An aspartate at the edge of a strand dominates this site: an acidic side chain that the starting binder met with two arginines, an asparagine and a serine. The target is a glycolipid-binding protein from Mesorhizobium, and the sequence shown may be one domain of it. The binder is a minibinder of 64 residues.

Target sequence: MLEKERNMQASILWLRLDQEGHDGCLLSKAGSGWSLKGQAVFLQEGAPCGLSYEIDCDARWRTRAARVAGFLGGDALHYRFDRLDDGGWVLNGKKQTQVAGLIDLDLGFTPASNLLPIRRLDLRPGVPMPAPAAYLAFPELRLERLEQTYCRLDNNRYAYAAPKFGYDQVLEVLPSGFIVDYPGLWKAIALS

Starting binder: MTRAEALETLVRSALRNVRRWLRRGRPDPDFTPADARRIARRLLARLRAAGNTELYDRLRRLMA

This is the structural model for those sequences.
Amino acid sequence: MLEKERNMQASILWLRLDQEGHDGCLLSKAGSGWSLKGQAVFLQEGAPCGLSYEIDCDARWRTRAARVAGFLGGDALHYRFDRLDDGGWVLNGKKQTQVAGLIDLDLGFTPASNLLPIRRLDLRPGVPMPAPAAYLAFPELRLERLEQTYCRLDNNRYAYAAPKFGYDQVLEVLPSGFIVDYPGLWKAIALS
Amino acid sequence: MTRAEALETLVRSALRNVRRWLRRGRPDPDFTPADARRIARRLLARLRAAGNTELYDRLRRLMA
Repeated sequence: MLEKERNMQASILWLRLDQEGHDGCLLSKAGSGWSLKGQAVFLQEGAPCGLSYEIDCDARWRTRAARVAGFLGGDALHYRFDRLDDGGWVLNGKKQTQVAGLIDLDLGFTPASNLLPIRRLDLRPGVPMPAPAAYLAFPELRLERLEQTYCRLDNNRYAYAAPKFGYDQVLEVLPSGFIVDYPGLWKAIALS
Repeated sequence: MTRAEALETLVRSALRNVRRWLRRGRPDPDFTPADARRIARRLLARLRAAGNTELYDRLRRLMA
């Protein structure tokens, strides 16, 4: 049991490439589901930002809840996300009907949340799959629908596209689902 | 990868996506002209600050 539990944990440290910053995250088993718990420090349009985040999902990698807390410049930030059993999303007590029915949370400021659709979809190579996300329009208190596609190329690589951002690149991914190369945006610098 | 190389990667991706969208000749609800202008404005500012005149001119012309 202990060896199995350790083999199912993974941690990572990223360097952010489009702004000054680092992000560290731990994936661990939590009850029958999974938890992503991390910390990001970075510049947001020139202002210092420090955030702690936690995303809880079920055994099938479906987002259940998340919390983000910290600061941007001189402002305290606090986000609480819930995905309800009926497929609704709530952010700080307010319904987010524009993302109803979506399964994966994308926090935007971290590559950690991309693990969720990667593990949930469990893709076979060669088939492009849409994976729209409930995307945090950080730092706003609002989720929006983000169209995304993943196409698994082999055991370690996914062709990824997010048209709204003019972005398509090949992501390099660990068996855990953590991204080690997110071209132009993040690069892993330490793993465990 | 340096920050200069990372910026070039993002710009080349943006150029590729805008060109592909234009060649399709059909609306893309997931990548609107407003999205393209927003992305271009942000990247052009970074290219100017970095002194990358080649990519700056290419992106500006594409968005003209």

That aspartate is the target's D168. Binder R16 and R20 formed salt bridges with it, N17 hydrogen-bonded to its side chain, and S13 reached its backbone. All four lie on the binder's helix 1, which ran on past the target's L17, P183, G184 and L185 through binder A6, T9 and L10. Near the start of that helix, R3 paired with the target's E20. The loop after the helix placed binder D30 and F31 against the target's P163 and K164, and helix 2 added D35, opposite K164, and I39, against F165.

Structures and binding effects alike are computed estimates, and none has been tested in the laboratory. Each design below was compared with the parent, the best design up to that point.

Design 1: A14F

The edit replaced a small alanine on helix 1 with phenylalanine. A14 had made only slight contact with the target's G166.

The design was predicted to bind more tightly than the starting binder, a plain gain, and became the parent. F14 still touched G166 lightly and now reached F165 as well, while binder R38 lost its side-chain hydrogen bond to the backbone of K164. The likely reason is that a larger, aromatic side chain offers more nonpolar surface beside F165.

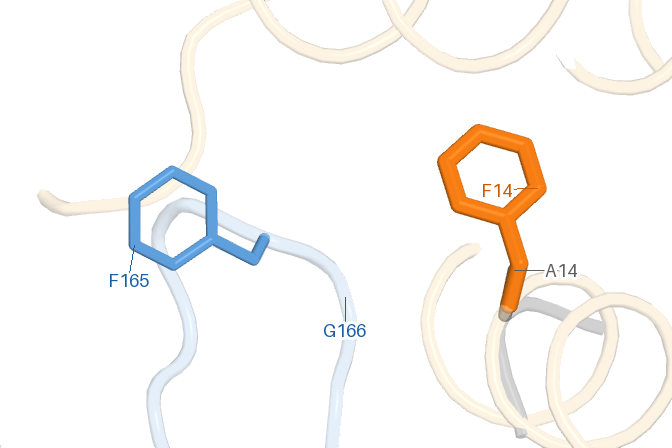
A14F, with the old side chain in gray, the new one in orange and the target's F165 and G166 in blue. Each close-up shows one of several predicted models, with close polar atoms joined by dashes; the discussion ignores those that don't recur across predictions.

Design 2: A6G, R20V, R46G

Three edits were made together. On helix 1, A6 had rested against the target's L17 and G184, and R20 had held a salt bridge with D168. On helix 2, R46 had lain against D18.

The combination was expected to hurt binding badly, so the parent stayed as it was. The model gave no trustworthy placement for the altered binder, so there are no new contacts to read. R20V removed a positive charge that had faced an acid, which probably mattered, but glycine also loosens helices, and the three effects cannot be separated.

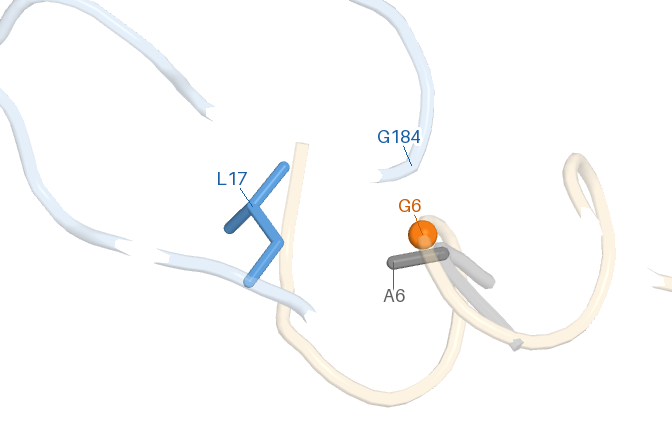
A6G, beside the target's L17 and G184.

Design 3: M1E, I39V

M1, at the binder's flexible start, had lightly touched the target's L17, G184 and K187. I39, on helix 2, had packed against F165. The edits put a glutamate at the first position and a slightly smaller nonpolar residue at the second.

The pair brought a plain predicted gain, and both edits were carried forward. The side chain of E1 hydrogen-bonded to the backbone of G184 and lay against L17, though it also sat near the target's D181, a like charge. V39 kept its place against F165. The new hydrogen bond may have outweighed the repulsion, but the pair does not show which edit helped.

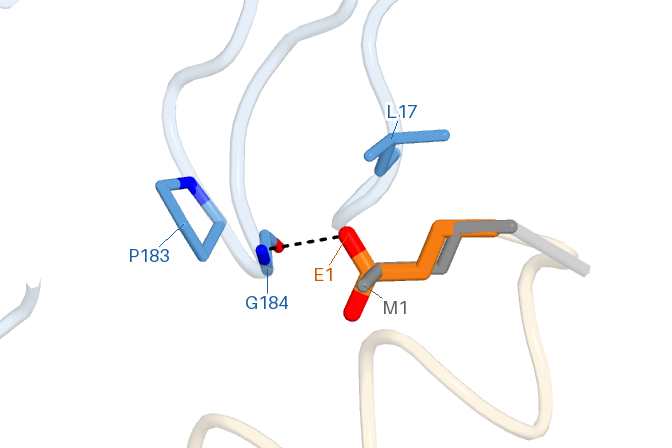
M1E, beside the target's L17, P183 and G184.

Design 4: D30Y

D30, in the loop after helix 1, had packed against the target's P163 and E147, with its negative charge close to that of E147. Its backbone had also hydrogen-bonded with the backbone of K164. The edit swapped the acid for a large, neutral aromatic.

The design was predicted to bind more weakly, a plain loss, and was set aside. Y30 kept the packing and the backbone hydrogen bond, and the like charge was gone, so the contacts do not explain the result. The bulk of tyrosine may simply suit this spot poorly.

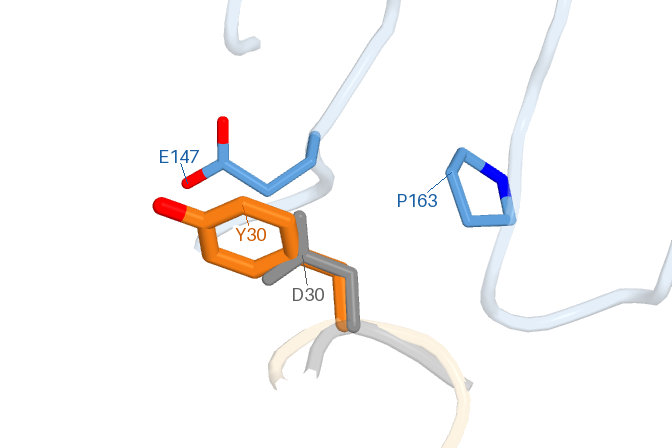
D30Y, beside the target's E147 and P163.

Design 5: R23E

R23, late in helix 1, had no steady contact with the target. The edit reversed its charge.

Predicted binding was essentially unchanged, and the parent was kept. E23 made no steady contact either, which probably explains why even a full reversal of charge mattered so little.

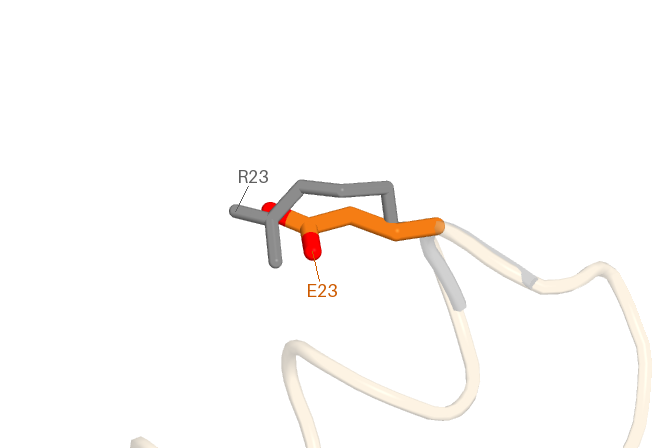
R23E, with no target residue close enough to be drawn.

Design 6: R12H, W21M, D30A

This design returned to position 30, this time with alanine, and added two edits on helix 1. R12 and W21 had made no steady contact with the target. D30 still had its packing against P163 and E147, the nearby like charge, and its backbone link to K164.

Together the edits were expected to help, by a plain margin, and all three joined the parent. A30 kept P163 and the backbone hydrogen bond but let go of E147, while binder T9 lost a contact with Q169. H12 and M21 touched nothing steadily. A small, neutral residue may suit position 30 by removing the like charge without adding bulk, though the other two edits could have contributed.

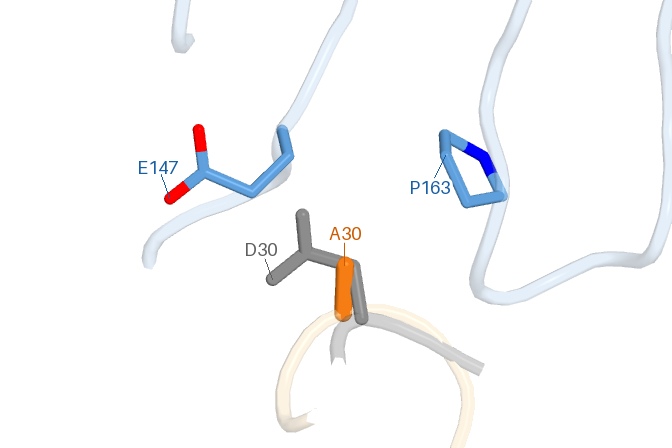
D30A, beside the target's E147 and P163.

Design 7: D35N

D35, on helix 2, had packed against the target's K164 and formed a salt bridge with it. Asparagine is nearly the same size but carries no charge.

This single edit brought a large predicted loss, and the parent stood. The binder could no longer be placed with confidence, so N35 has no reliable contacts to report. Since size hardly changed, the missing negative charge opposite a lysine is the likely cause.

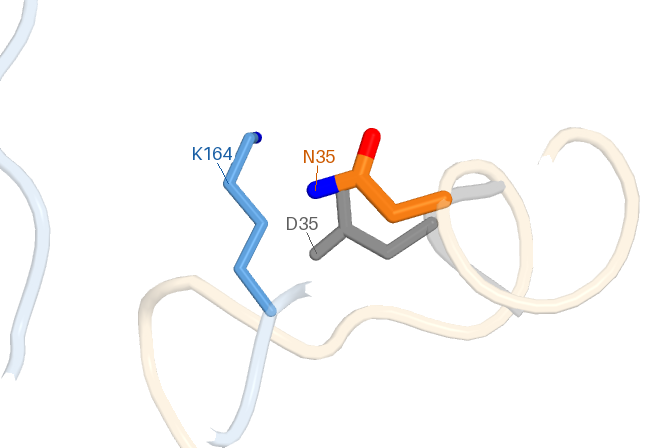
D35N, laid onto the parent's pose, beside the target's K164.

Design 8: L10F, A30V

L10, in the middle of the contact face of helix 1, had packed against the target's Y167, G184 and L185. A30 had rested on P163 and kept the backbone hydrogen bond with K164. Both edits enlarged a nonpolar side chain.

The design was predicted to bind far more weakly and was not adopted. Neither new residue had a dependable position in the model. Extra bulk in a space already filled is a plausible reason, but the pair does not show which edit did the harm.

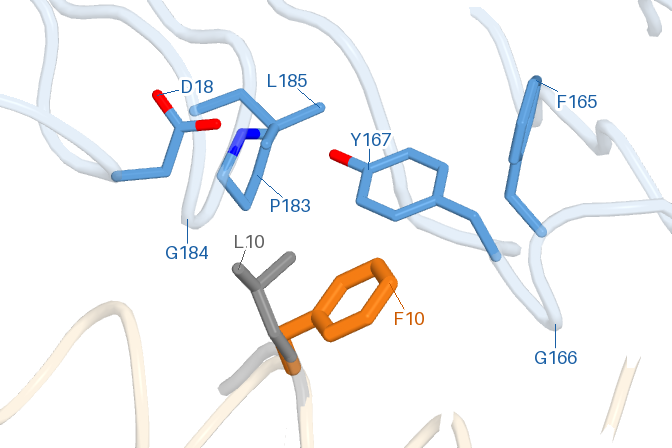
L10F, laid onto the parent's pose, among the target's D18, F165, G166, Y167, P183, G184 and L185.

Design 9: R38A, A45P, R46A

All three edits fell on helix 2. R38 had sat close to the target's K164, a like charge; A45 had made no steady contact; R46 had lain against D18.

The outcome was a large predicted loss, and the parent was retained. The binder settled in a different pose, where A38 brushed L153 and R157 and A46 brushed G126. Proline tends to break helices, so A45P may have contributed, but the two lost arginines cannot be ruled out.

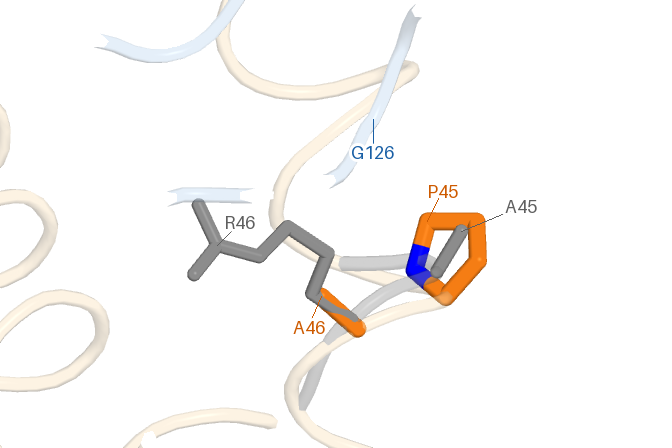
R46A and A45P, with the old binder laid onto the new pose, near the target's G126.

Design 10: E1D, S13D, N17D

E1 had hydrogen-bonded through its side chain to the backbone of G184, near D181. S13 had bonded to the backbone of G166 and D168 and to the side chain of D168. N17 had done much the same, bonding to the backbone of G166 and the side chain of D168. The edits shortened the first acid and made the other two residues acidic.

Binding was expected to suffer severely, and the parent did not change. No confident placement emerged for the three aspartates. Two new negative charges near D168 would be expected to repel it, though the share of each edit is unknown.

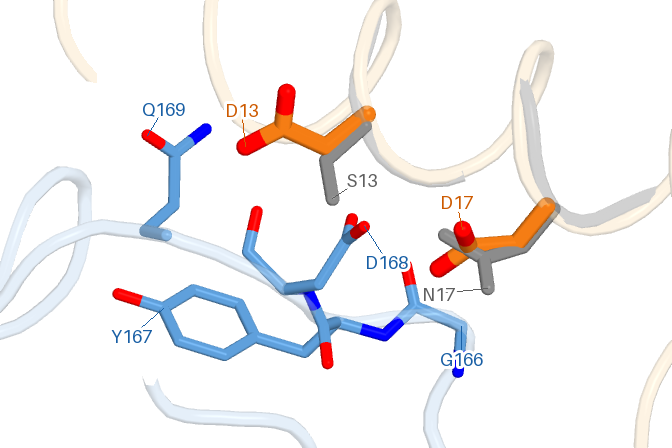
S13D and N17D, laid onto the parent's pose, beside the target's G166, Y167, D168 and Q169.

Design 11: R16A, F31N

Binder R16 had formed a salt bridge with D168 and hydrogen-bonded to its backbone. F31, in the loop, had packed against P163, K164 and G166. One edit removed a charge, the other an aromatic ring.

The design was predicted to bind more weakly, a plain loss, and went no further. A16 had no steady contact, and N31 kept only P163. Hydrogen bonds from E1 to G184, S13 to the side chain of D168, and N17 to G166 also disappeared. Losing a positive charge opposite an acid and nonpolar surface in the loop could each have weakened the interface.

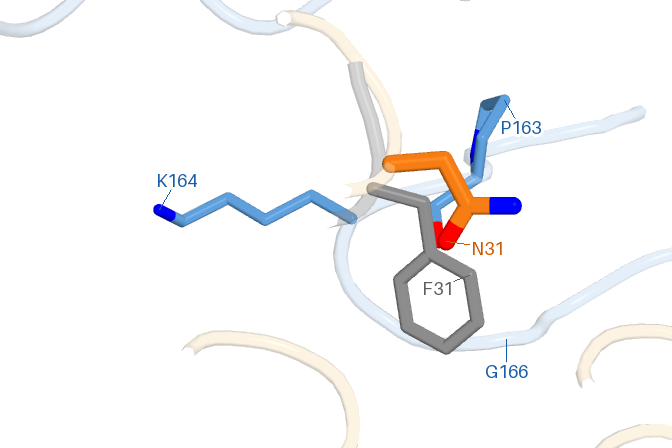
F31N, beside the target's P163, K164 and G166.

Design 12: L15M

L15, on helix 1, had no steady contact with the target. Methionine is also nonpolar and of similar size.

The prediction barely moved, and the parent was kept. M15 stayed clear of the target, and so mild a swap away from the interface probably had little to disturb.

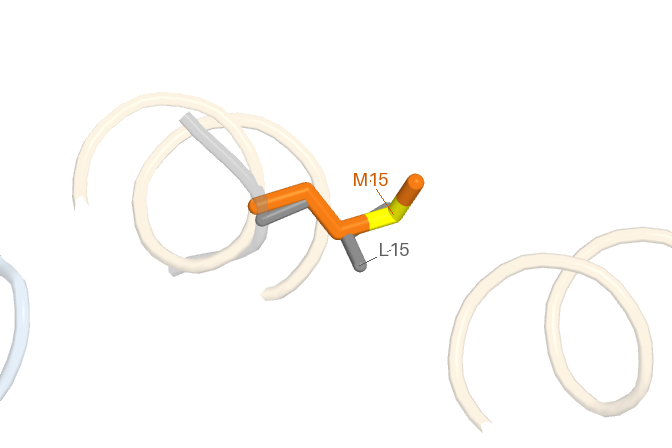
L15M, with no target residue close enough to be drawn.

Design 13: R26E, R58Q

R26, in the loop after helix 1, and R58, on helix 3, had both lacked steady contacts. One edit reversed a charge and the other removed one.

The two designs were predicted to bind about equally well, so the parent remained. Neither E26 nor Q58 met the target steadily, which likely accounts for the small effect.

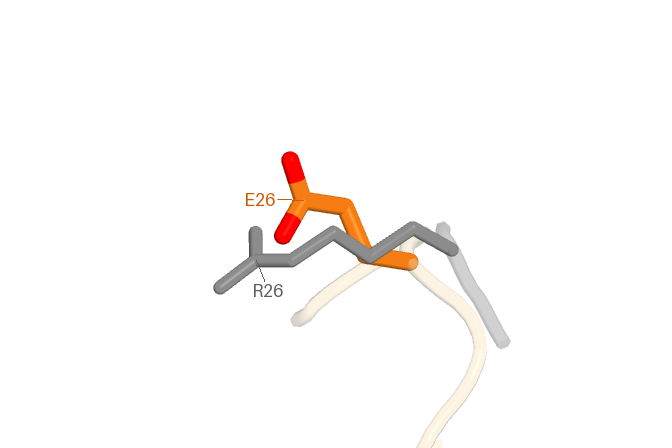
R26E, with no target residue close enough to be drawn.

Design 14: N17D, R46Y

N17D was tried again, now with a different partner. N17 had its hydrogen bonds to D168 and the backbone of G166, and R46 its contact with D18.

A large predicted loss followed, and the parent held. Neither D17 nor Y46 could be placed reliably. An acid at position 17 would probably repel D168, while R46Y also took a positive charge away from D18; the edits were not separated.

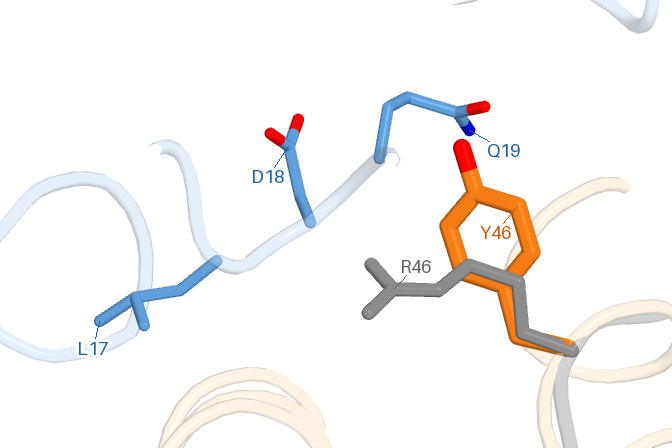
R46Y, laid onto the parent's pose, beside the target's L17, D18 and Q19.

Design 15: L22R

L22, on helix 1, had made no steady contact with the target. The edit exchanged a nonpolar side chain for a long, charged one.

Even so, the design was predicted to bind far more weakly, and it was rejected. R22 did not touch the target steadily either, while E1 lost its hydrogen bond to G184 and its closeness to D181. The contacts alone do not explain so large a drop; L22 may help hold the binder's own helices together, where a charge would fit badly.

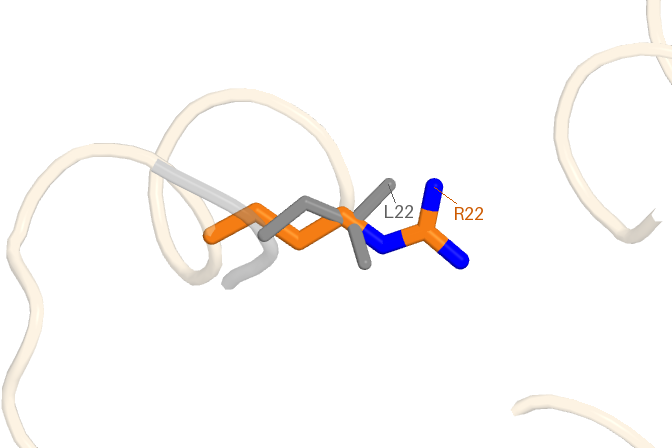
L22R, with the old binder laid onto the new pose and no target residue close enough to be drawn.

The best design

The best design was the parent set by design 6, carrying M1E, R12H, A14F, W21M, D30A and I39V. It was predicted to bind far more tightly than the starting binder.

Final binder: ETRAEALETLVHSFLRNVRRMLRRGRPDPAFTPADARRVARRLLARLRAAGNTELYDRLRRLMA

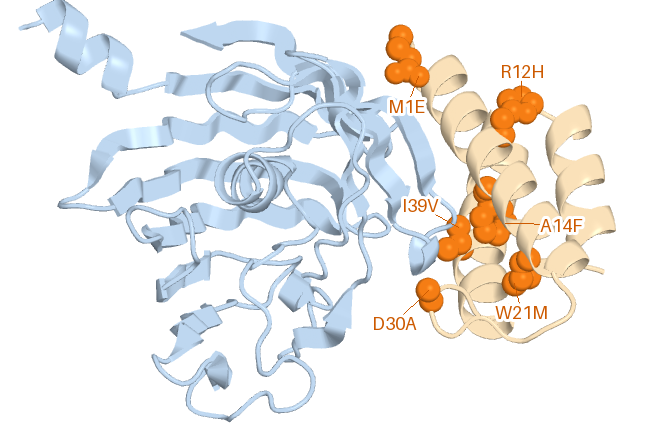
The whole complex, with the target in pale blue, the binder in pale orange and the side chains that differ from the start as orange spheres.

What this target wants from a binder

The predictions favor a helix that meets D168 with positive and neutral polar side chains. R16, R20, S13 and N17 fill that role, and every design that altered any of them did worse, though always alongside other edits. Acids at 13 and 17 are best avoided.

Opposite K164, the clearest need is a negative charge at position 35, because D35N alone brought a large loss. Position 31 appears to want an aromatic, and position 30 something small: tyrosine alone hurt there, while alanine came with a gain shared by two other edits.

Nonpolar side chains suit the surface around F165. Phenylalanine at 14 helped by itself, and valine at 39 was accepted. Leucine at 10 and alanine at 6 fit beside G184, and changes there came only in losing combinations. At position 1, glutamate's bond to G184 looks useful but unproven on its own.

Away from the contacts, positions 15, 23, 26 and 58 tolerated change. L22 did not, so a residue that never touches the target can still matter, and a charge there should be avoided.